The target was a carrier domain-containing protein from Planctomycetota.

Target sequence: MTPSIADAVTTTIRSVLRDTGRDGREITPASVLAADIGLDSLDLAQTIVLLERSLGIDPFRSAPTTGSRPPLRTVSDLIAIYTSALNDSLDHS

Starting binder sequence: SEEKLLELFEKFYEAFRAILPSARRRGRRRVRRLIRELIAEIAKVFGEDELEELLEEDEEDPFFWIRILERIAKIRRKLLEKARRARR

A model of the two together, with the target as the first chain:
């Protein structure tokens, strides 16, 4: 059974934090990726690569041809990016 | 050929994606150095001056690598389009 996008994002962020000894931090959709969770640029890039392995989609590799990038500040922003990418994949298959 | 350029780009991109998870085992400074070298090589091989400019931005910005990933996605899209047109 494939986990939901929200579950995959949360689990992946926890995995990145655990591997560097930063586990136990609260992660909610409202959490600010940098300020609340403390993810730096490398942490975010790792999260993106690991999410592609988990979900089979990479919105940063196959970005849409139109529109600007959605904002990416909170966990919910990251969830929304992957949700949109999944919906685009299903609509175009 | 355009297909050959796309294949080369995909090899660079897969190397980049393999290096990132290794940060937990290999040390973050070494991983950053290897990634920067790889991205610089991509910029050189594919003539992407804007990618070089992104490498000079502040790495402490939490979105530094995200902007680089987004630029790489644009380059990939261009190469895919060129390869598609060359076949047709």
């Amino acid at each position: 059974m494939t986990p939901s996008i929200a579950d995959a994002v949360t689990t992946t962020i926890r995995s990145v934090l655990r591997d560097t000894g930063r586990d136990g931090r609260e992660i909610t959709p409202a959490s600010v990726l940098a300020a609340d969770i403390g993810l730096d640029s490398l942490d975010l890039a790792q999260t993106i690569v690991l999410l592609e392995r988990s979900l089979g989609i990479d919105p940063f590799r196959s970005a849409p041809t139109t529109g600007s990038r959605p904002p990416l500040r909170t966990v919910s922003d990251l969830i929304a990016i992957y949700t949109s990418a999944l919906n685009d994949s299903l609509d175009h298959s | 050929s355009e297909e050959k350029l796309l294949e080369l780009f995909e090899k660079f991109y897969e190397a980049f994606r393999a290096i990132l998870p290794s940060a937990r085992r290999r040390g973050r400074r070494r991983v950053r150095r290897l990634i920067r070298e790889l991205i610089a090589e991509i910029a050189k091989v594919f003539g992407e001056d804007e990618l070089e400019e992104l490498l000079e931005e502040d790495e402490e910005d939490p979105f530094f690598w995200i902007r680089i990933l987004e630029r790489i996605a644009k380059i990939r899209r261009k190469l895919l389009e060129k390869a598609r047109r060359a076949r047709r």

All structures and binding effects described here were predicted by computation, and none is an experimental finding.

## Design 1: R24N and F64Y

Together, R24N and F64Y made predicted binding weaker than in the starting design, which remained the template. The binder's loop residue Arg24 had formed a salt bridge with target Asp19, while its Phe64, in helix 4, had only grazed Ser41. Asparagine lacks the charge for that bridge, but the variant could not be placed reliably on the target, so the cause stayed uncertain.

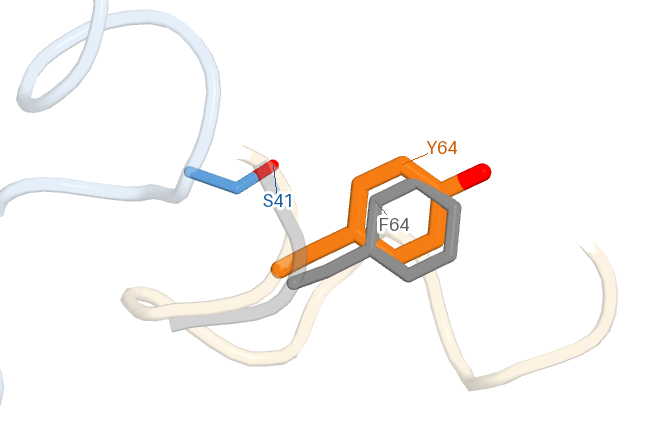
F64Y beside target Ser41, with the old side chain gray, the new one orange and the target blue, as in all close-ups. Only one of the repeated predictions is pictured each time, with dashes for its possible hydrogen bonds; the text follows the consensus of the predictions, so the two can differ.

## Design 2: E70N and R76Y

E70N and R76Y, both in helix 4, left the modelled hold on the target looser. Asn70 still rested against target Phe60 but lacked the salt bridge that Glu70 had made with Arg69. Tyr76 kept contact with target Arg61 and removed a pairing of like charges, a relief that apparently did not offset the losses.

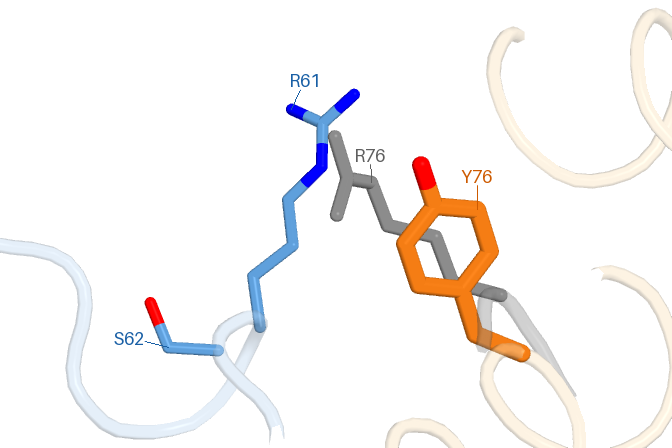
R76Y with target Arg61 and Ser62.

## Design 3: E59R

The E59R variant was judged a worse binder than the template in the prediction. The binder's loop residue Glu59 had only brushed target Ser41, and arginine found no lasting partner. Farther away, binder Arg17 lost its salt bridge to Asp58 and binder Pro21 its contact with Val49, suggesting an indirect effect of the charge reversal.

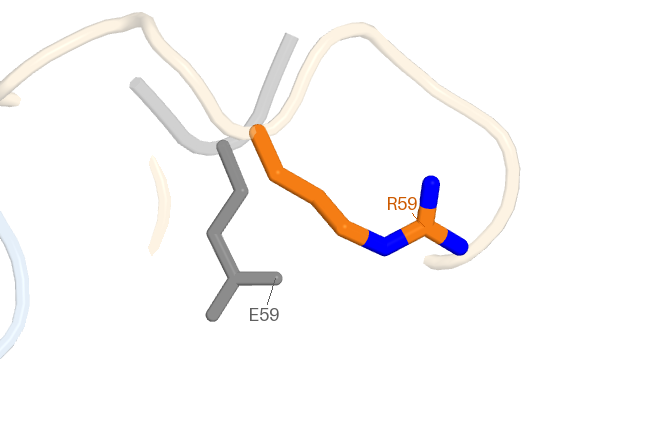
E59R, with no target residue near enough to draw.

## Design 4: I19L, I66A and R77E

With I19L, I66A and R77E, computed binding went down, and no dependable arrangement of the complex emerged. Binder Ile66, in helix 4, had nestled among target Leu44, Ile48, Phe60 and Leu72, a hydrophobic site that alanine would fill poorly. That was a plausible cause, although it was not isolated: binder Arg77 had hydrogen-bonded to the backbone of target Ala63, while Ile19 had made no stable contact.

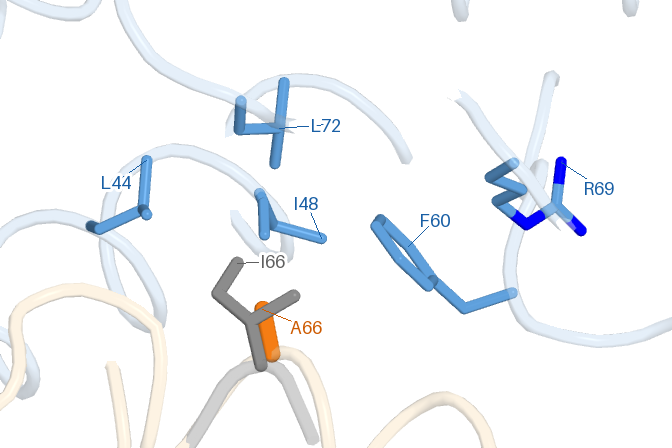
I66A with target Leu44, Ile48, Phe60, Arg69 and Leu72.

## Design 5: P21V

P21V made predicted binding stronger, and this design became the template. In helix 1, proline had lain against target Val49 and Arg53; valine kept these partners and also reached Leu50. The gain may have come from fuller coverage of this largely hydrophobic patch, or from restoring the backbone NH that proline lacks.

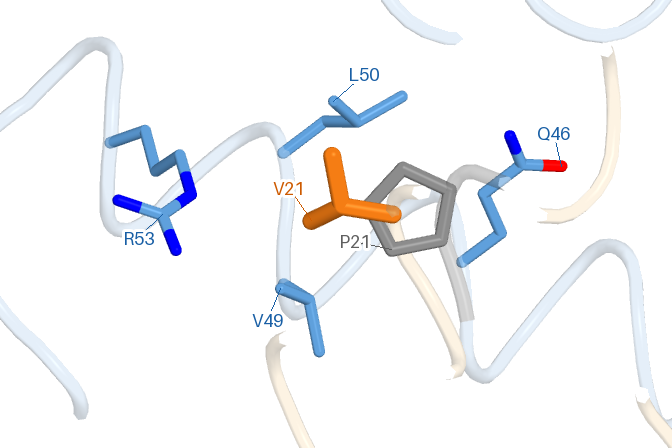
P21V with target Gln46, Val49, Leu50 and Arg53.

## Design 6: F64L and R76K

F64L and R76K loosened the predicted hold relative to the template. Binder Phe64 had by now a backbone hydrogen bond to target Ser41, which Leu64 hardly reached. Lys76 gave up arginine's packing and hydrogen bond with target Arg61, yet kept a positive charge beside it. New contacts with target Ser62 and Ala63 seemingly did not compensate.

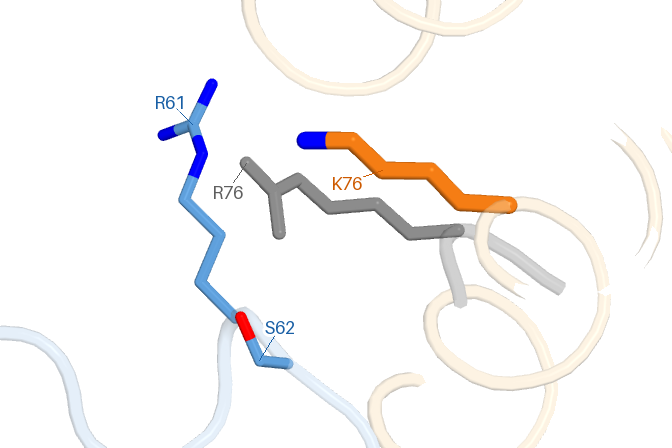
R76K with target Arg61 and Ser62.

## Design 7: V21W

The V21W variant was judged equivalent to the template in computed binding and was not retained. Tryptophan met the same target residues as valine: Val49, Leu50 and Arg53. The patch appeared to have room for a large ring without rewarding the extra bulk.

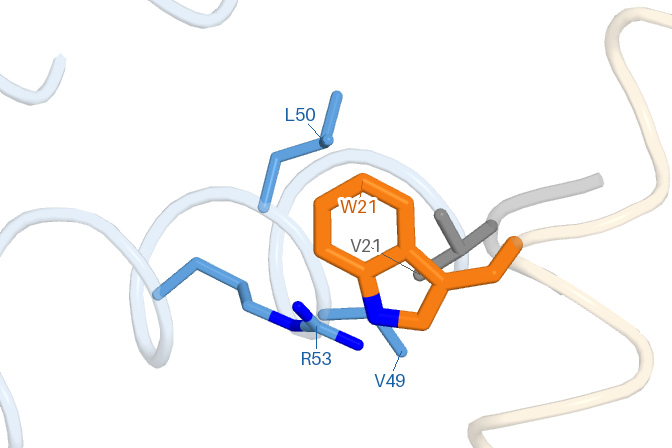
V21W with target Val49, Leu50 and Arg53.

## Design 8: E10Q, V21W and R32V

Predicted binding fell with E10Q, V21W and R32V. Binder Glu10, in helix 1, had been salt-bridged to target Arg61, and binder Arg32, in helix 2, to Asp40; neither neutral replacement could do this. Val32 also drew back from target Leu42, and Trp21 no longer covered Val49. Since V21W alone had been tolerated, the other substitutions were the likelier causes.

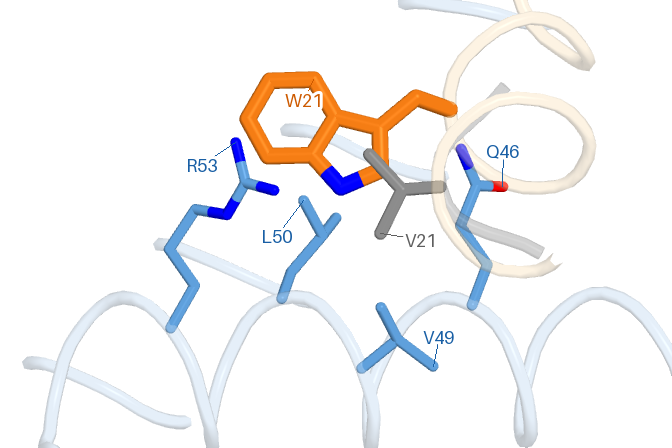
V21W with target Gln46, Val49, Leu50 and Arg53.

## Design 9: E10D, P62G and R76F

E10D, P62G and R76F made modelled binding weaker. Binder Asp10 preserved the salt bridge to target Arg61, but Phe76 lost the grip that arginine had had on that residue. In the loop before helix 4, Gly62 abandoned proline's contact with target Ala34 and only skimmed Ser41 and Leu44. Glycine may also have made the loop more mobile.

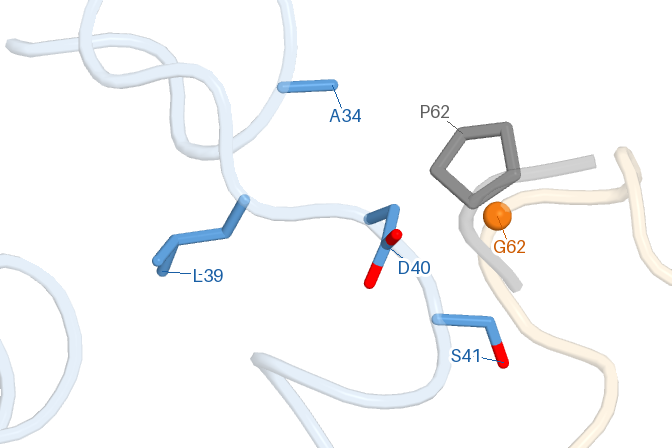
P62G with target Ala34, Leu39, Asp40 and Ser41.

## Design 10: F64L

On its own, F64L left the computed hold looser. The backbone hydrogen bond to target Ser41 disappeared again, and binder Val21 slipped off Val49. Because that bond did not use the side chain, the aromatic ring probably helped indirectly, by positioning the start of helix 4.

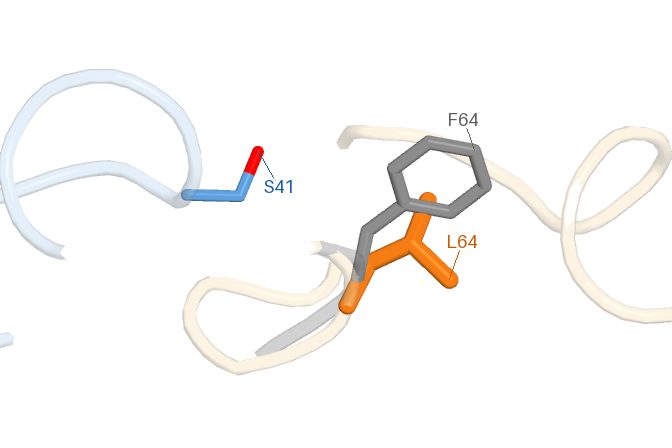
F64L with target Ser41.

## Design 11: F63E and A73S

The variant with F63E and A73S was predicted to bind better and became the template. Binder Phe63 had leaned on target Leu44 and Leu72. Glutamate instead formed a salt bridge with Arg69, touched Pro71 and hydrogen-bonded to the Leu72 backbone. Farther along helix 4, Ser73 exchanged alanine's contact with target Ala63 for a hydrogen bond to Asp58.

Binder Glu10 and Tyr13 let go of target Arg61, and Tyr13 of Asp58, while binder Val21 and Pro62 gained backbone hydrogen bonds to Gln46 and Ser41, respectively. Matching polar groups to polar partners seemed to pay, although the credit could not be divided between the substitutions.

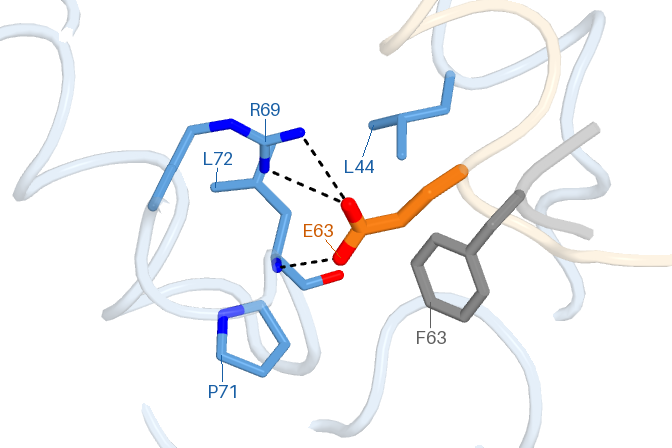
F63E with target Leu44, Arg69, Pro71 and Leu72.

## Design 12: R25D and E63L

With R25D and E63L, expected binding went down. Leu63 retained only a nonpolar contact with target Leu72, forfeiting glutamate's salt bridge, hydrogen bond and contact with Pro71. The binder's loop residue Arg25 had lightly touched target Asp19 and Thr20, whereas aspartate had no regular partner. The result was consistent with a preference for glutamate at position 63, without isolating it.

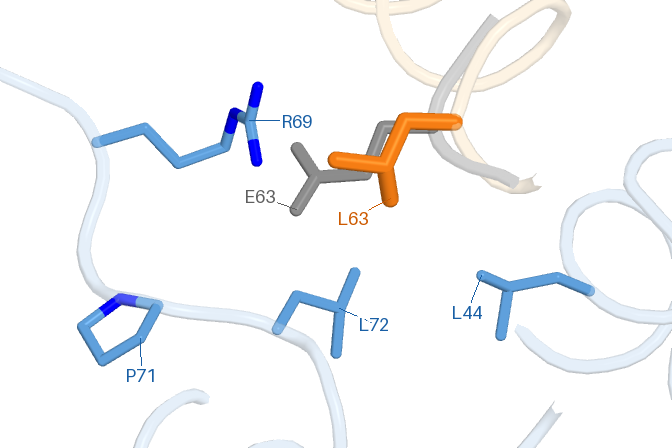
E63L with target Leu44, Arg69, Pro71 and Leu72.

## Design 13: R17T, V21Y and R28W

R17T, V21Y and R28W weakened predicted binding. Binder Thr17 stayed against target Val49 but lost arginine's salt bridge to Glu52. Tyr21 lay on target Leu50 and Arg53, giving up Val49 and the hydrogen bond to Gln46. In helix 2, Trp28 covered target Leu42 and Gln46 but could not replace arginine's bridges to Asp40 and Asp43. Leaving these acidic residues unpaired probably contributed.

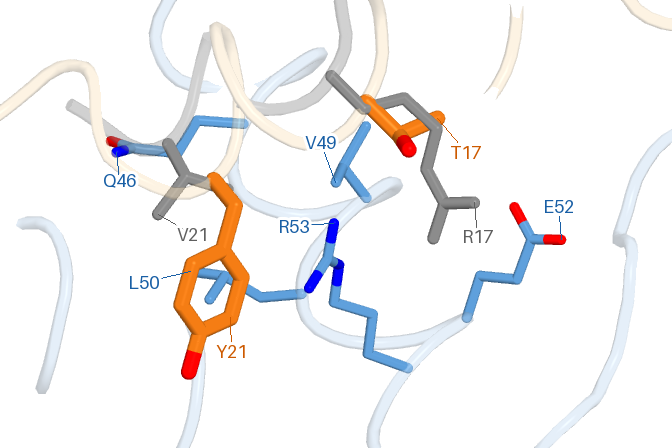
V21Y and R17T with target Gln46, Val49, Leu50, Glu52 and Arg53.

## Design 14: R77E

R77E left the modelled hold about as it was, and the template was kept. Binder Arg77 had paired with target Asp58 while sitting near the positive Arg61. Glutamate still lay against Arg61 but now approached the negative Asp58. With opposite charges side by side on the target, either choice seemed to be a compromise.

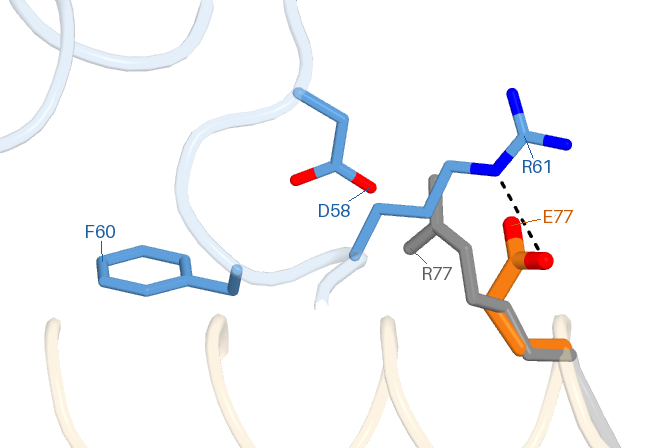
R77E with target Asp58, Phe60 and Arg61.

## Design 15: Y13L, R17K and L20I

The variant with Y13L, R17K and L20I, all in helix 1, was judged better in predicted binding and became the template. Binder Lys17 kept arginine's contact with target Val49 and salt bridge to Glu52, without its closeness to the positive Arg53. Ile20 extended leucine's packing from target Ala45 to Gln46 and Val49. Binder Tyr13 had scarcely reached Glu52, and Leu13 stayed clear of the target. Reduced repulsion and a closer fit were both plausible, but neither was tested alone.

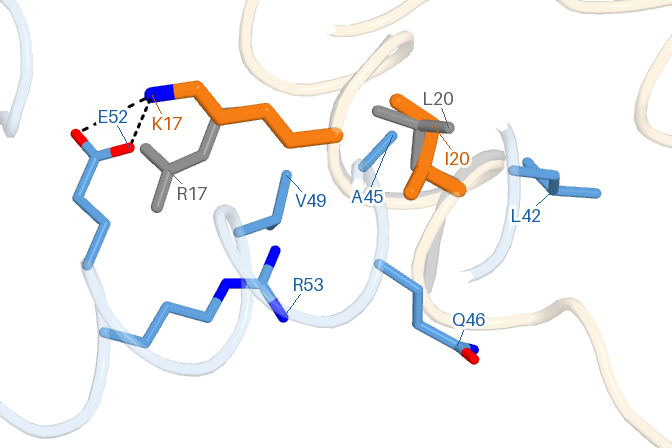
L20I and R17K with target Leu42, Ala45, Gln46, Val49, Glu52 and Arg53.

## Design 16: A18D, F64Y and R77E

Computed binding stayed roughly level with A18D, F64Y and R77E, which were not carried forward. Binder Asp18 turned a glancing contact with target Arg53 into a salt bridge, and Glu77 traded a hydrogen bond to the Phe60 backbone for a bridge to Arg61. Tyr64 preserved the backbone bond to target Ser41. Binder Val21 and Leu69, however, lost contact with Arg53 and Ile48, respectively, perhaps cancelling the gains.

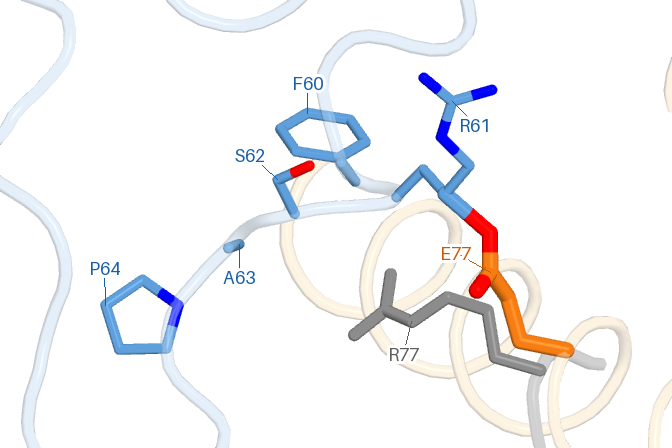
R77E with target Phe60, Arg61, Ser62, Ala63 and Pro64.

## Design 17: E63Y, R67S and L69I

E63Y, R67S and L69I, all in helix 4, left the predicted hold looser. Tyr63 touched target Leu44 and Leu72 and kept the backbone hydrogen bond to the latter, but lost Pro71 and the bridge to Arg69. Binder Ile69 shifted from target Ile48 to Phe60, while position 67 remained marginal. Removing Glu63 had again accompanied a decline, though never as the sole substitution.

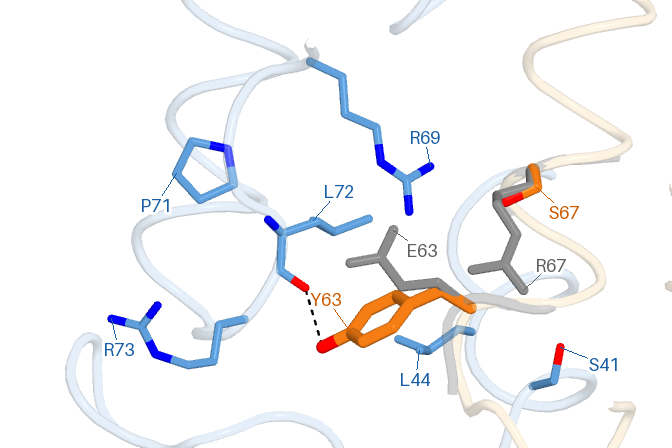
E63Y and R67S with target Ser41, Leu44, Arg69, Pro71, Leu72 and Arg73.

## Design 18: A15E

The A15E variant was judged about equal to the template in predicted binding and was not adopted. Neither alanine nor glutamate at this helix 1 position engaged the target, so the added charge apparently had little to act on.

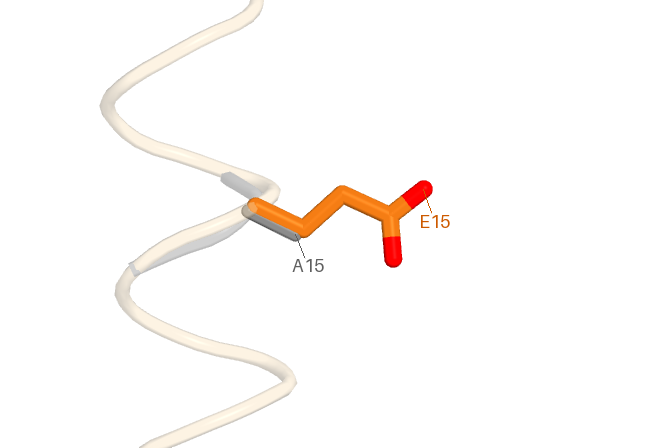
A15E, with no target residue near enough to draw.

## The final design

Design 15 was the best overall, carrying Y13L, R17K, L20I, P21V, F63E and A73S. It had a confidently modelled interface and was predicted to bind far better than the starting design.

Final binder sequence: SEEKLLELFEKFLEAFKAIIVSARRRGRRRVRRLIRELIAEIAKVFGEDELEELLEEDEEDPEFWIRILERISKIRRKLLEKARRARR

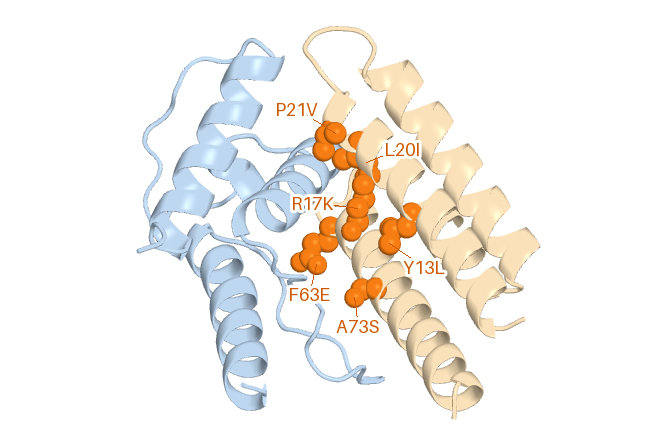
The final complex, with the target pale blue, the binder pale orange and the side chains that differ from the start as orange spheres.

## What the predictions favored

The predictions favored hydrophobic side chains at the center of the interface. Binder Ile66 and Leu69 covered target Leu44, Ala45, Ile48 and Phe60, while binder Ile20 and Val21 covered Ala45, Gln46, Val49 and Leu50. Extra bulk at position 21 brought nothing. Binder Pro62 and an aromatic residue at 64 appeared to support the backbone hydrogen bonds to target Ser41.

Around this center, the favored designs matched the target's polar groups. Binder Arg28 and Arg32 faced the acidic patch at Asp40 and Asp43, binder Lys17 paired with Glu52, binder Glu63 and Glu70 with Arg69, and binder Ser73 with Asp58. Positions 15 and 77 accepted glutamate without benefit.

The clearest substitutions to avoid were F64L and E59R, along with a return to proline at 21. On the less direct evidence of combined substitutions, the predictions also argued against shrinking binder Ile66, placing glycine at 62, or removing the charges at 17, 28, 32, 63 and 70.